Tuning an antibody against a nitrite reductase

The target is an NO-forming nitrite reductase from Cytophagales, possibly just one domain of it: MKFKQYWTHGRMLYKKHCIGCHQNDGSGLAQLIPPLAGADFLENRERVVCVIKHGQQGEVVVNGITYNGVMPASPQLQALDIAEIATYILNSWGNEGGFLGVQEAEAMLKNCKEKE

The starting binder is an antibody Fv: VH: QVQLQESGPGLVKPSETLSLTCTVSGGSIGSNFEDWGWIRQPPGKGLEWIGSIGPSGDTSYNPSLKSRVTISVDTSKNQFSLKMNSMTAADTAVYYCARGAITVATSSGPDAALQFDYWGQGTLVTVSS VL: QSALTQPPSVSGAPGQRVAISCTGSSADIGDDNEVHWYQQLPRTAPKLLIYGNDGRSSGVPDRFSGSQSGTSASLVITGLQPEDEADYFCQSLNINQFIYVFGTGTKVTVL

The two are predicted to dock like this:
Amino acid sequence: MKFKQYWTHGRMLYKKHCIGCHQNDGSGLAQLIPPLAGADFLENRERVVCVIKHGQQGEVVVNGITYNGVMPASPQLQALDIAEIATYILNSWGNEGGFLGVQEAEAMLKNCKEKE
Amino acid sequence: QVQLQESGPGLVKPSETLSLTCTVSGGSIGSNFEDWGWIRQPPGKGLEWIGSIGPSGDTSYNPSLKSRVTISVDTSKNQFSLKMNSMTAADTAVYYCARGAITVATSSGPDAALQFDYWGQGTLVTVSS
Amino acid sequence: QSALTQPPSVSGAPGQRVAISCTGSSADIGDDNEVHWYQQLPRTAPKLLIYGNDGRSSGVPDRFSGSQSGTSASLVITGLQPEDEADYFCQSLNINQFIYVFGTGTKVTVL
């Protein structure tokens, strides 16, 4: 039940906040917006959580391709929202990253630094 | 190819407990993307969801039946089971087991959550003195 | 738990178009909770026909199509065939309670 609830609610939040750039199928946009489908970046779950909350600037390499766009922050999203979005992303489009719970997301968010 | 088959008694006396088992073949109970459900259909009437169980043993139940329903899973036998206490004539129905599934978007179809993509053939349970 | 509302029956001649409505509360059907459709031939188990509002299950002819708007969904059968005579059920997930909800069912008769 918990996984299925997080995935389903995460899909709702992804459609609201993420789909405009990363697309319904997680494909992104060639050379401009990195994919989420099959993305090696997803191996770092803490980084996924932190990027959803705080955004991303500077160069990032995803599946061997360099991206240098700006992903805006989403400061209004709380730990549960982020855990649900991450669970959806990590387990969609052939990704097999597993469940990411709210307590795990809370801990990861405390470790995010405005170092970026 | 996933197949589901219900088994158990076809006749239950009033106030007794119904016990049904669903055997899964052609696949395994184990994925977090799956929910294993029991649905019933009184003769000539519609479908009613009874409850479901995930592979880790997490359950959910129809609120109107919750007080008398227990669903369990035995992954070593690739089975899940229904117990329903205090049966009455109103519980006479065909009982189905089914797999609920999350479908991730592909080139041929949309994302979808918790549709029943495989069903057993159903077993009639009659509650009679 | 209230069932989703469907008309009890619809009918059409071979080759015609029929539509089946499915309505519920905003917790039952909405932008974020899709509707699935099942075909139940006489004396058989239901079979998944449409999932995710408009996705056809494997082997389902393209004369079957689904849609959703607001708190309603629709199943459309074009080019009606005699083998389409069956009961049709919609189903959704109540997003507030996270429970499964079936429609009341519609008998399709081919004249």
């Amino acid at each position: 039940m918990k996984f299925k609830q997080y995935w389903t609610h995460g899909r709702m939040l992804y459609k609201k906040h993420c789909i405009g750039c990363h697309q319904n199928d997680g494909s992104g946009l060639a050379q401009l917006i990195p994919p989420l489908a099959g993305a090696d970046f997803l191996e770092n779950r803490e980084r996924v959580v932190c990027v959803i909350k705080h955004g991303q600037q500077g160069e990032v390499v995803v599946n061997g391709i360099t991206y240098n766009g700006v992903m805006p922050a989403s400061p209004q999203l709380q730990a549960l929202d982020i855990a649900e979005i991450a669970t959806y992303i990590l387990n969609s489009w052939g990704n097999e990253g597993g469940f990411l719970g709210v307590q795990e997301a809370e801990a990861m968010l405390k470790n995010c630094k405005e170092k970026e | 190819q996933v197949q589901l088959q219900e088994s158990g008694p076809g006749l239950v006396k009033p106030s007794e407990t119904l016990s049904l088992t669903c055997t899964v073949s052609g696949g395994s109970i184990g994925s977090n993307f799956e929910d294993w459900g029991w649905i019933r259909q009184p003769p000539g009437k519609g479908l009613e969801w009874i409850g479901s169980i995930g592979p880790s043993g997490d359950t959910s139940y129809n609120p109107s039946l919750k007080s008398r329903v227990t669903i369990s899973v035995d992954t070593s036998k690739n089975q899940f089971s229904l117990k329903m206490n205090s049966m009455t004539a109103a519980d006479t129905a065909v009982y189905y087991c089914a797999r609920g599934a999350i479908t991730v978007a592909t080139s041929s179809g949309p994302d979808a959550a918790l549709q029943f993509d495989y069903w057993g053939q159903g077993t009639l349970v009659t509650v009679s003195s | 738990q209230s069932a989703l509302t469907q008309p009890p029956s619809v009918s059409g001649a071979p080759g015609q178009r029929v539509a089946i409505s499915c309505t519920g509360s905003s917790a039952d059907i909405g932008d974020d909770n899709e509707v699935h459709w099942y075909q139940q031939l006489p004396r058989t188990a239901p079979k998944l026909l449409i999932y995710g509002n408009d996705g056809r299950s494997s082997g389902v002819p393209d004369r079957f199509s689904g849609s959703q708007s607001g708190t309603s969904a629709s199943l459309v059968i074009t080019g009606l065939q005699p083998e389409d005579e069956a009961d049709y059920f919609c189903q959704s997930l109540n997003i507030n309670q996270f429970i499964y909800v079936f429609g009341t069912g519609t008998k399709v008769t081919v004249l």

The site is a largely helical patch running from the target's M1 to M12, together with Y88 and N91 to W93. It mixes aromatic side chains (F3, W7) with positive charges (K4, R11). Antibody residues are marked HC (heavy chain) or LC (light chain), unmarked residues belong to the target, and numbering is sequential along each chain.

All structures and binding changes here are computed, and none is measured in the lab. Each candidate is built on, and compared with, the best design so far, called the baseline.

HC V104, in CDR-H3, rests against S92 and W93. How would a binder carrying HC V104P fare against the starting design?

Result: Better, by prediction, and it becomes the baseline. The proline keeps S92 and trades W93 for W7. Its compact ring may suit the tryptophan's flat face while stiffening the loop.

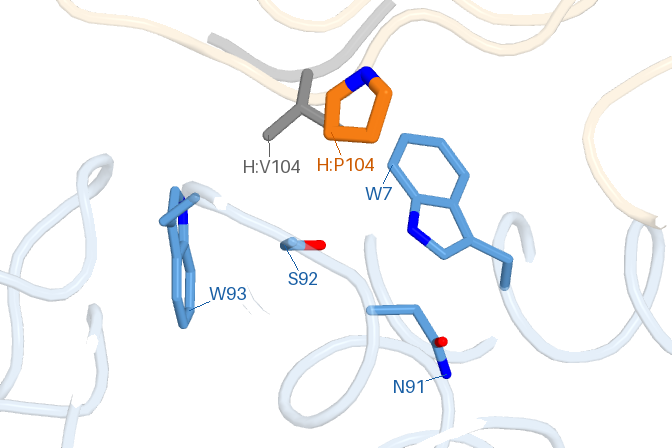
HC V104P beside W7, N91, S92 and W93, with the old side chain gray, the new one orange and target residues blue. Only one of the repeated predictions is pictured each time, with dashes for its possible hydrogen bonds; the description keeps to bonds found in a majority of the models.

HC L114 lies against K4. LC D32 touches M12, forms a salt bridge with K15 and makes a backbone hydrogen bond to R11. If we introduce HC L114Q and LC D32E, does binding go down?

Result: Yes, predicted binding drops. The glutamine hydrogen-bonds to K4 and T8, but the glutamate holds only M12. Preserving a charge evidently need not preserve its salt bridge, though either mutation could be responsible.

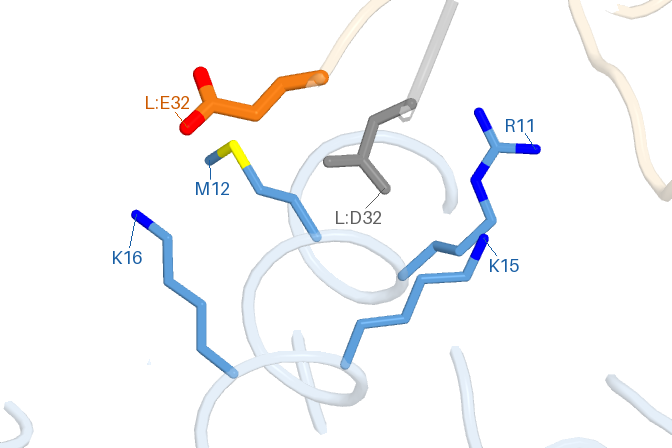
LC D32E with R11, M12, K15 and K16.

HC T103, in CDR-H3, has no lasting contact with the target. Should HC T103D go into an affinity-maturation round?

Result: No; it is predicted to undermine binding. The aspartate finds no partner either, and HC D111 stops packing against R11. An indirect effect on the loop is possible, but the contacts offer no clear cause.

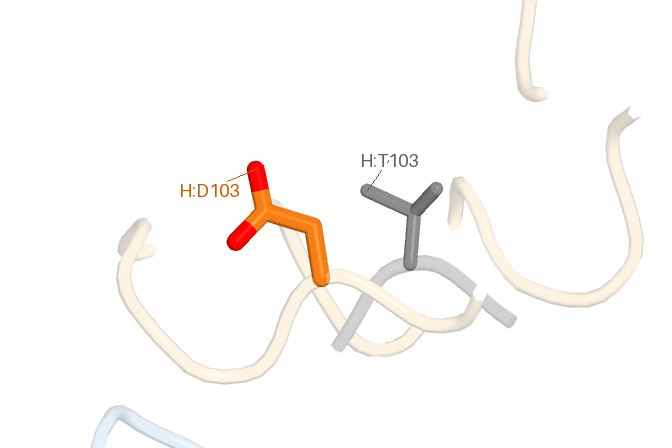
HC T103D, with no target residue near enough to draw.

HC D111, further along that loop, sits against W7 and R11 and hydrogen-bonds to Y88. Is binding preserved in the HC D111Y variant?

Result: No, it is reduced in the model. The tyrosine turns to W93, packing on it and bonding to its backbone, and the antibody shifts, loosening contacts with M1, F3 and K4 while making others. A small acid probably fits beside R11 better than a bulky ring.

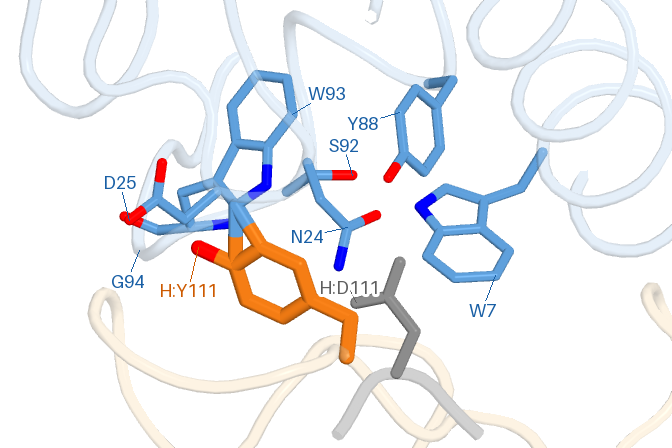
HC D111Y with W7, N24, D25, Y88 and S92 to G94.

HC F33 in CDR-H1 covers F3 and N91, HC L114 meets K4, and LC E34 forms a salt bridge with R11. How would HC F33S/L114E with LC E34D compare with the baseline?

Result: Predicted binding is far worse. The serine leaves the target, the new acids only graze T8 and R11, and the antibody moves. Losing an aromatic contact, a greasy contact and a salt bridge together probably explains it, though their shares are unknown.

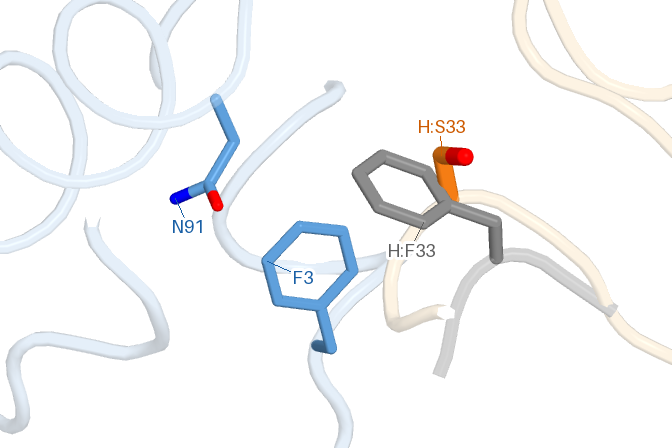
HC F33S with F3 and N91.

HC D58, in CDR-H2, touches M1 and hydrogen-bonds to its backbone. Does HC D58S lower binding?

Result: Yes, computed binding falls. The serine hardly reaches M1 and the hydrogen bond is gone. Aspartate's reach and charge probably suit the start of the target chain.

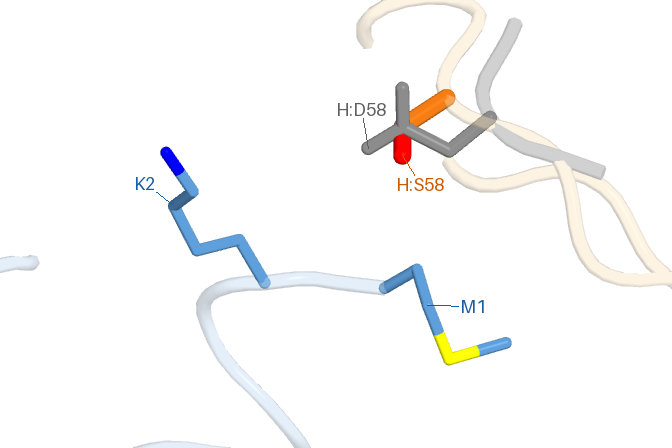
HC D58S with M1 and K2.

HC A105 brushes W93, while HC D111 contacts W7, R11 and Y88. Is HC A105G/D111K worth taking forward?

Result: No; the pair is expected to weaken binding. The glycine has no steady contact, the lysine only skims R11, and the antibody shifts. A positive charge beside an arginine is the likelier culprit, though it is not tested alone.

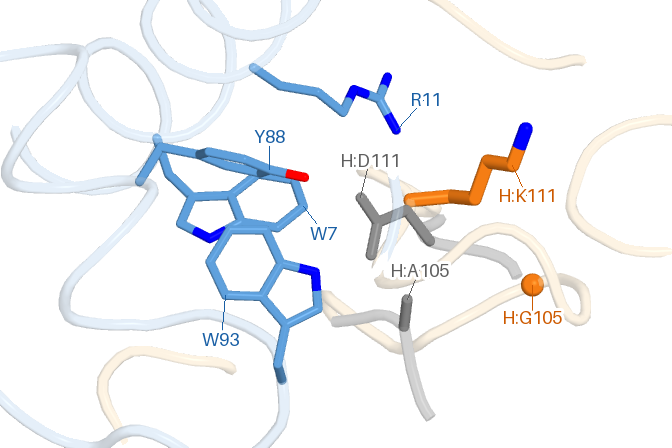
HC A105G/D111K with W7, R11, Y88 and W93.

HC N32 touches F3, HC P104 meets W7 and S92, and HC A113 grazes W7 and R11. Does binding survive HC N32Y/P104F/A113G?

Result: It is predicted to decline, even though the tyrosine adds G98 and F99 and the phenylalanine adds N91. The glycine comes away from the target, and packing on M1 and R11 is lost elsewhere. Broader contact may not repay a looser CDR-H3.

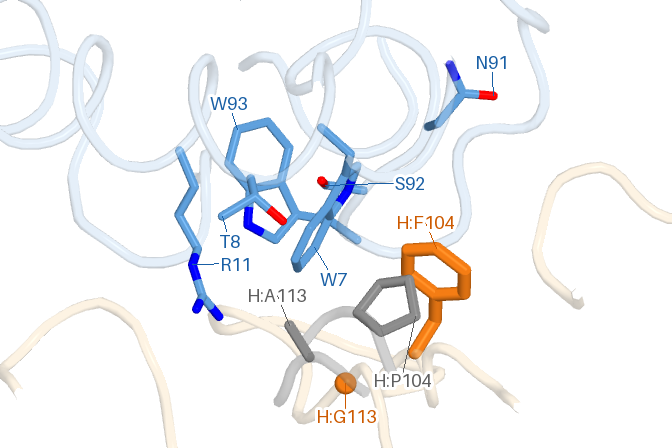
HC P104F/A113G with W7, T8, R11 and N91 to W93.

HC I102, in CDR-H3, nestles against K4 and W7. How would HC I102M fare?

Result: Likely worse than the baseline, the model says. Methionine keeps W7 but swaps K4 for F3, while HC D111 and LC F98 lose packing on R11 and M1, respectively. Branched isoleucine may fill this spot more snugly than a flexible chain.

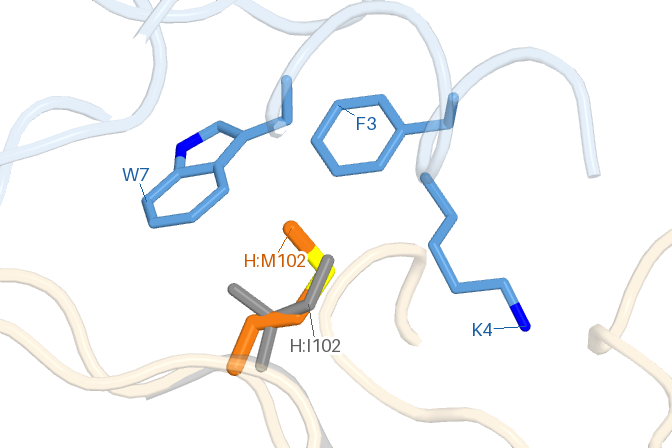
HC I102M with F3, K4 and W7.

HC D35 forms a salt bridge with K4, HC A105 brushes W93, and HC A113 only just meets W7 and R11. If we introduce HC D35E/A105G/A113L, does binding go down?

Result: No, predicted binding goes up, and all three mutations join the baseline. The glutamate keeps the K4 bridge, the glycine still brushes W93, and the leucine packs on W7 and T8. HC D111 gives up its Y88 hydrogen bond and gains a salt bridge with R11. Filling space beside W7 is a plausible reason, but no mutation is isolated.

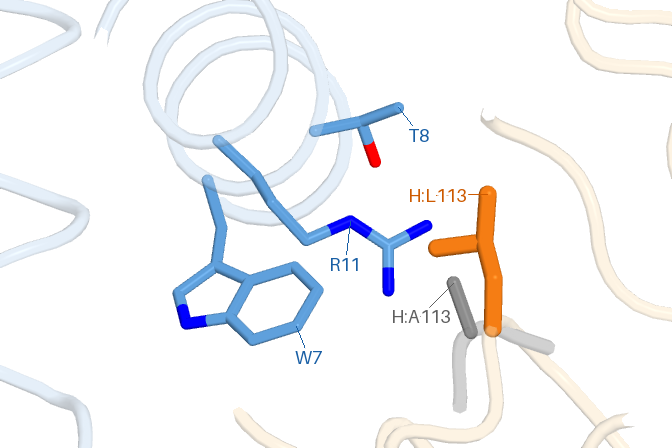
HC A113L with W7, T8 and R11.

Neither HC A112 in CDR-H3 nor LC N96 in CDR-L3 holds on to the target. Should HC A112G and LC N96P go into the maturation round?

Result: Yes; they seem to boost predicted binding, and this is the new baseline. Neither new residue makes a steady contact, and LC I95 loses T8, so contacts do not explain the gain. Glycine and proline may favor useful loop shapes.

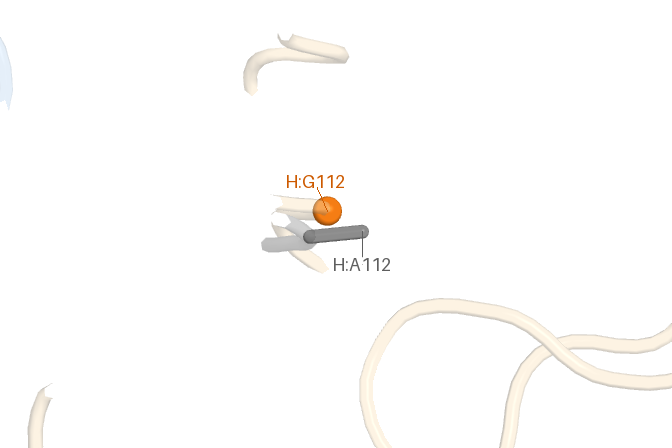
HC A112G, with no target residue near enough to draw.

HC D111 now packs against R11 and pairs with its charge, while HC S107 and LC L93 have no steady target contact. Is binding preserved with HC S107P/D111P and LC L93F?

Result: No, it is greatly reduced in the prediction. HC P111 scarcely meets R11, HC P107 stays off the target, and LC F93 just grazes K4. HC I102 loses F3 and HC L113 loses W7, suggesting a disturbed loop on top of the missing salt bridge.

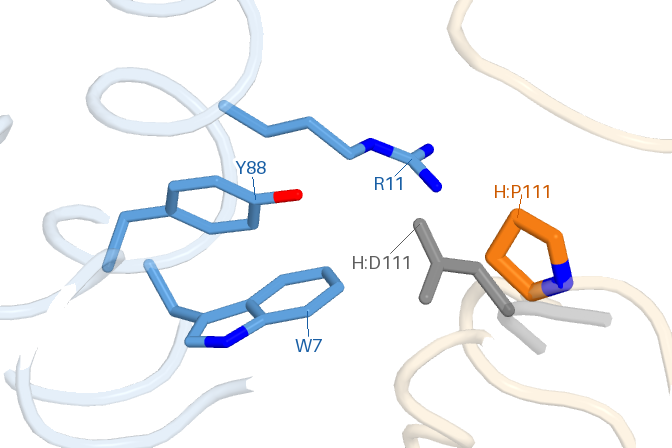
HC D111P with W7, R11 and Y88.

How would HC D111P fare alone, replacing that same partner of R11?

Result: Worse than the baseline, as modelled. The salt bridge disappears and HC P104 slips off W7. Like tyrosine and lysine, proline offers R11 no negative charge. The milder drop suggests that the previous candidate's other mutations added a cost.

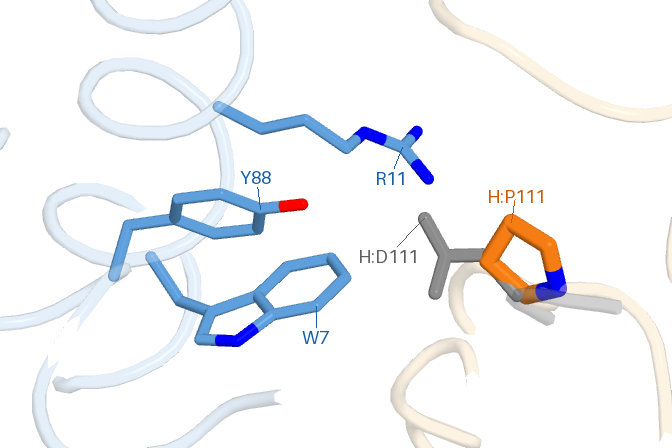
HC D111P with target residues W7, R11 and Y88.

HC P110 has no steady target contact, and LC D32 engages R11, M12 and K15. Do HC P110E and LC D32Y lower binding?

Result: Yes, predicted binding drops sharply. The glutamate finds no partner. The tyrosine keeps the R11 backbone bond and M12 contact but merely packs on K15. The lost salt bridge, a more flexible CDR-H3 or both could be the cause.

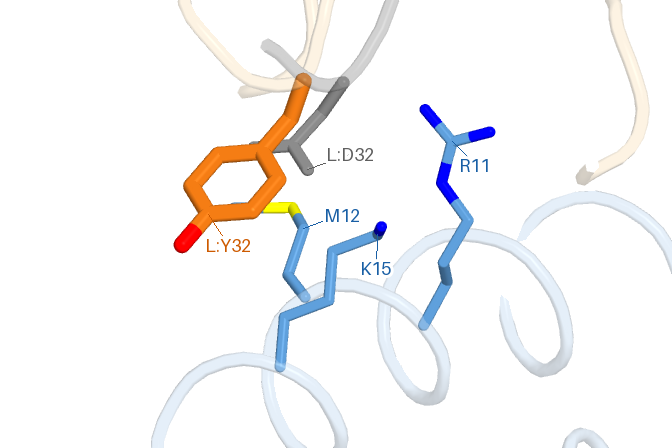
LC D32Y with R11, M12 and K15.

LC F98, in CDR-L3, spreads across M1, K4, Q5, T8 and H9. Is LC F98V one to keep?

Result: No; it is predicted to undermine binding badly. Valine still touches all of these but M1, and backbone hydrogen bonds to K4 and H9 appear. The broad ring probably covers this helix face far more fully than valine can.

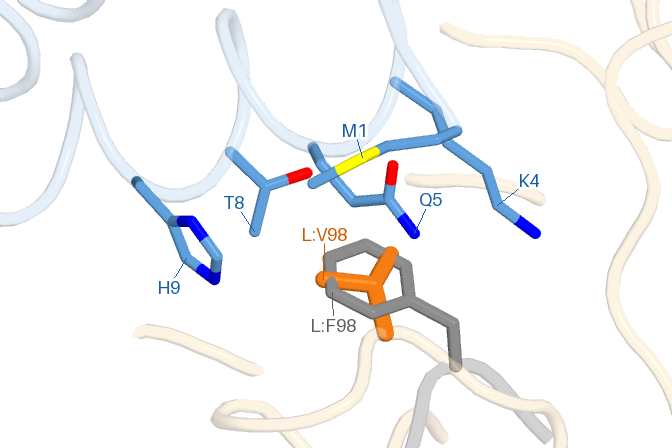
LC F98V with M1, K4, Q5, T8 and H9.

HC S107 sits off the target, while HC D111 and LC D32 form salt bridges with R11 and K15. Does binding hold with HC S107P/D111P and LC D32Y?

Result: No, computed binding is much lower. HC P107 still makes no steady contact, both bridges vanish, and LC D31 loses its backbone hydrogen bond to K15. Leaving both positive charges without these partners plausibly costs more than HC D111P alone.

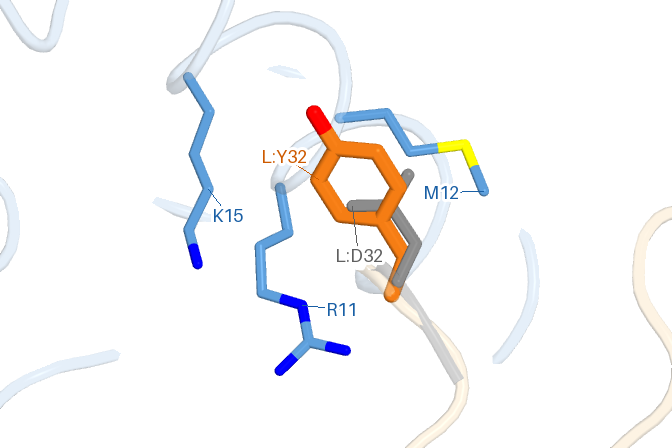
LC D32Y with target residues R11, M12 and K15.

HC P110 has no lasting contact, and its neighbor HC D111 pairs with R11. How would HC P110E/D111P fare against the baseline?

Result: Far worse, by prediction. The glutamate hydrogen-bonds to N24 and the new proline packs on W7 and Y88, but the R11 bridge is gone and HC P104 leaves W7. Moving the acid one position along does not replace it, and the drop exceeds that of HC D111P alone.

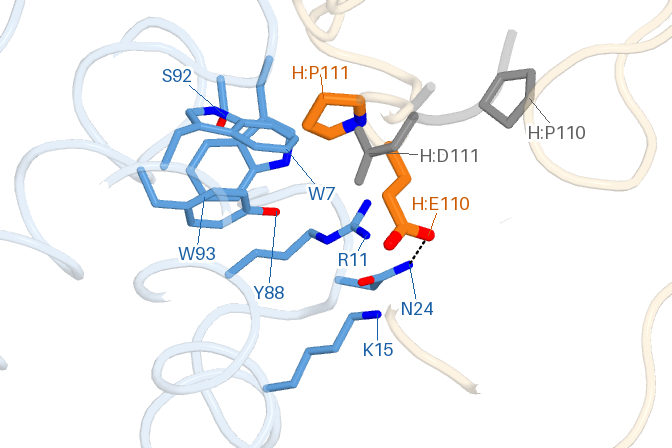
HC P110E/D111P with W7, R11, K15, N24, Y88, S92 and W93.

The best design carries HC D35E/V104P/A105G/A112G/A113L and LC N96P, and is predicted to bind far better than the start, with a confidently modelled interface: VH: QVQLQESGPGLVKPSETLSLTCTVSGGSIGSNFEEWGWIRQPPGKGLEWIGSIGPSGDTSYNPSLKSRVTISVDTSKNQFSLKMNSMTAADTAVYYCARGAITPGTSSGPDGLLQFDYWGQGTLVTVSS VL: QSALTQPPSVSGAPGQRVAISCTGSSADIGDDNEVHWYQQLPRTAPKLLIYGNDGRSSGVPDRFSGSQSGTSASLVITGLQPEDEADYFCQSLNIPQFIYVFGTGTKVTVL

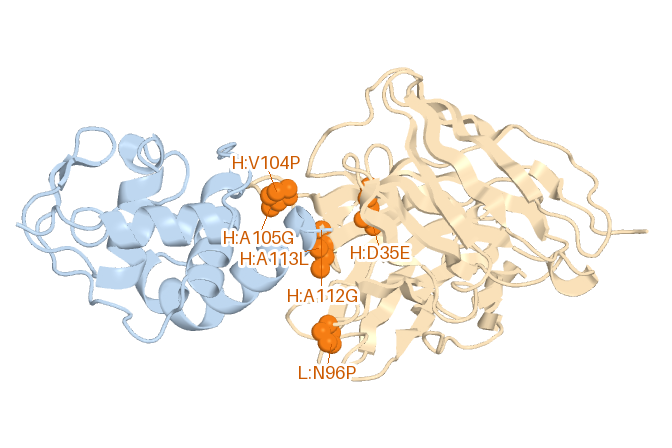
The final complex, with the target pale blue, the binder pale orange and mutated side chains as orange spheres.

The predictions favor a binder that combines snug nonpolar packing with well-placed acids. Around F3 and W7, that means an aromatic at HC 33, isoleucine at HC 102, proline at HC 104 and leucine at HC 113. HC L114 lies against K4, and LC 98 needs a large ring to cover the helix from K4 to H9. For the charges, HC E35 pairs with K4, HC D111 and LC E34 with R11, and LC D32 with K15, while HC D58 holds the M1 backbone.

The support is most direct at HC 58, 102, 104 and 111 and LC 98, each tested alone; the other preferences rest on combined mutations. The predictions argue against shrinking LC F98, replacing the aspartates at HC 58, HC 111 or LC 32, and adding acids at HC 103 or 110. Loop positions away from the target also seem to matter, and extra contacts alone are a poor guide to predicted binding.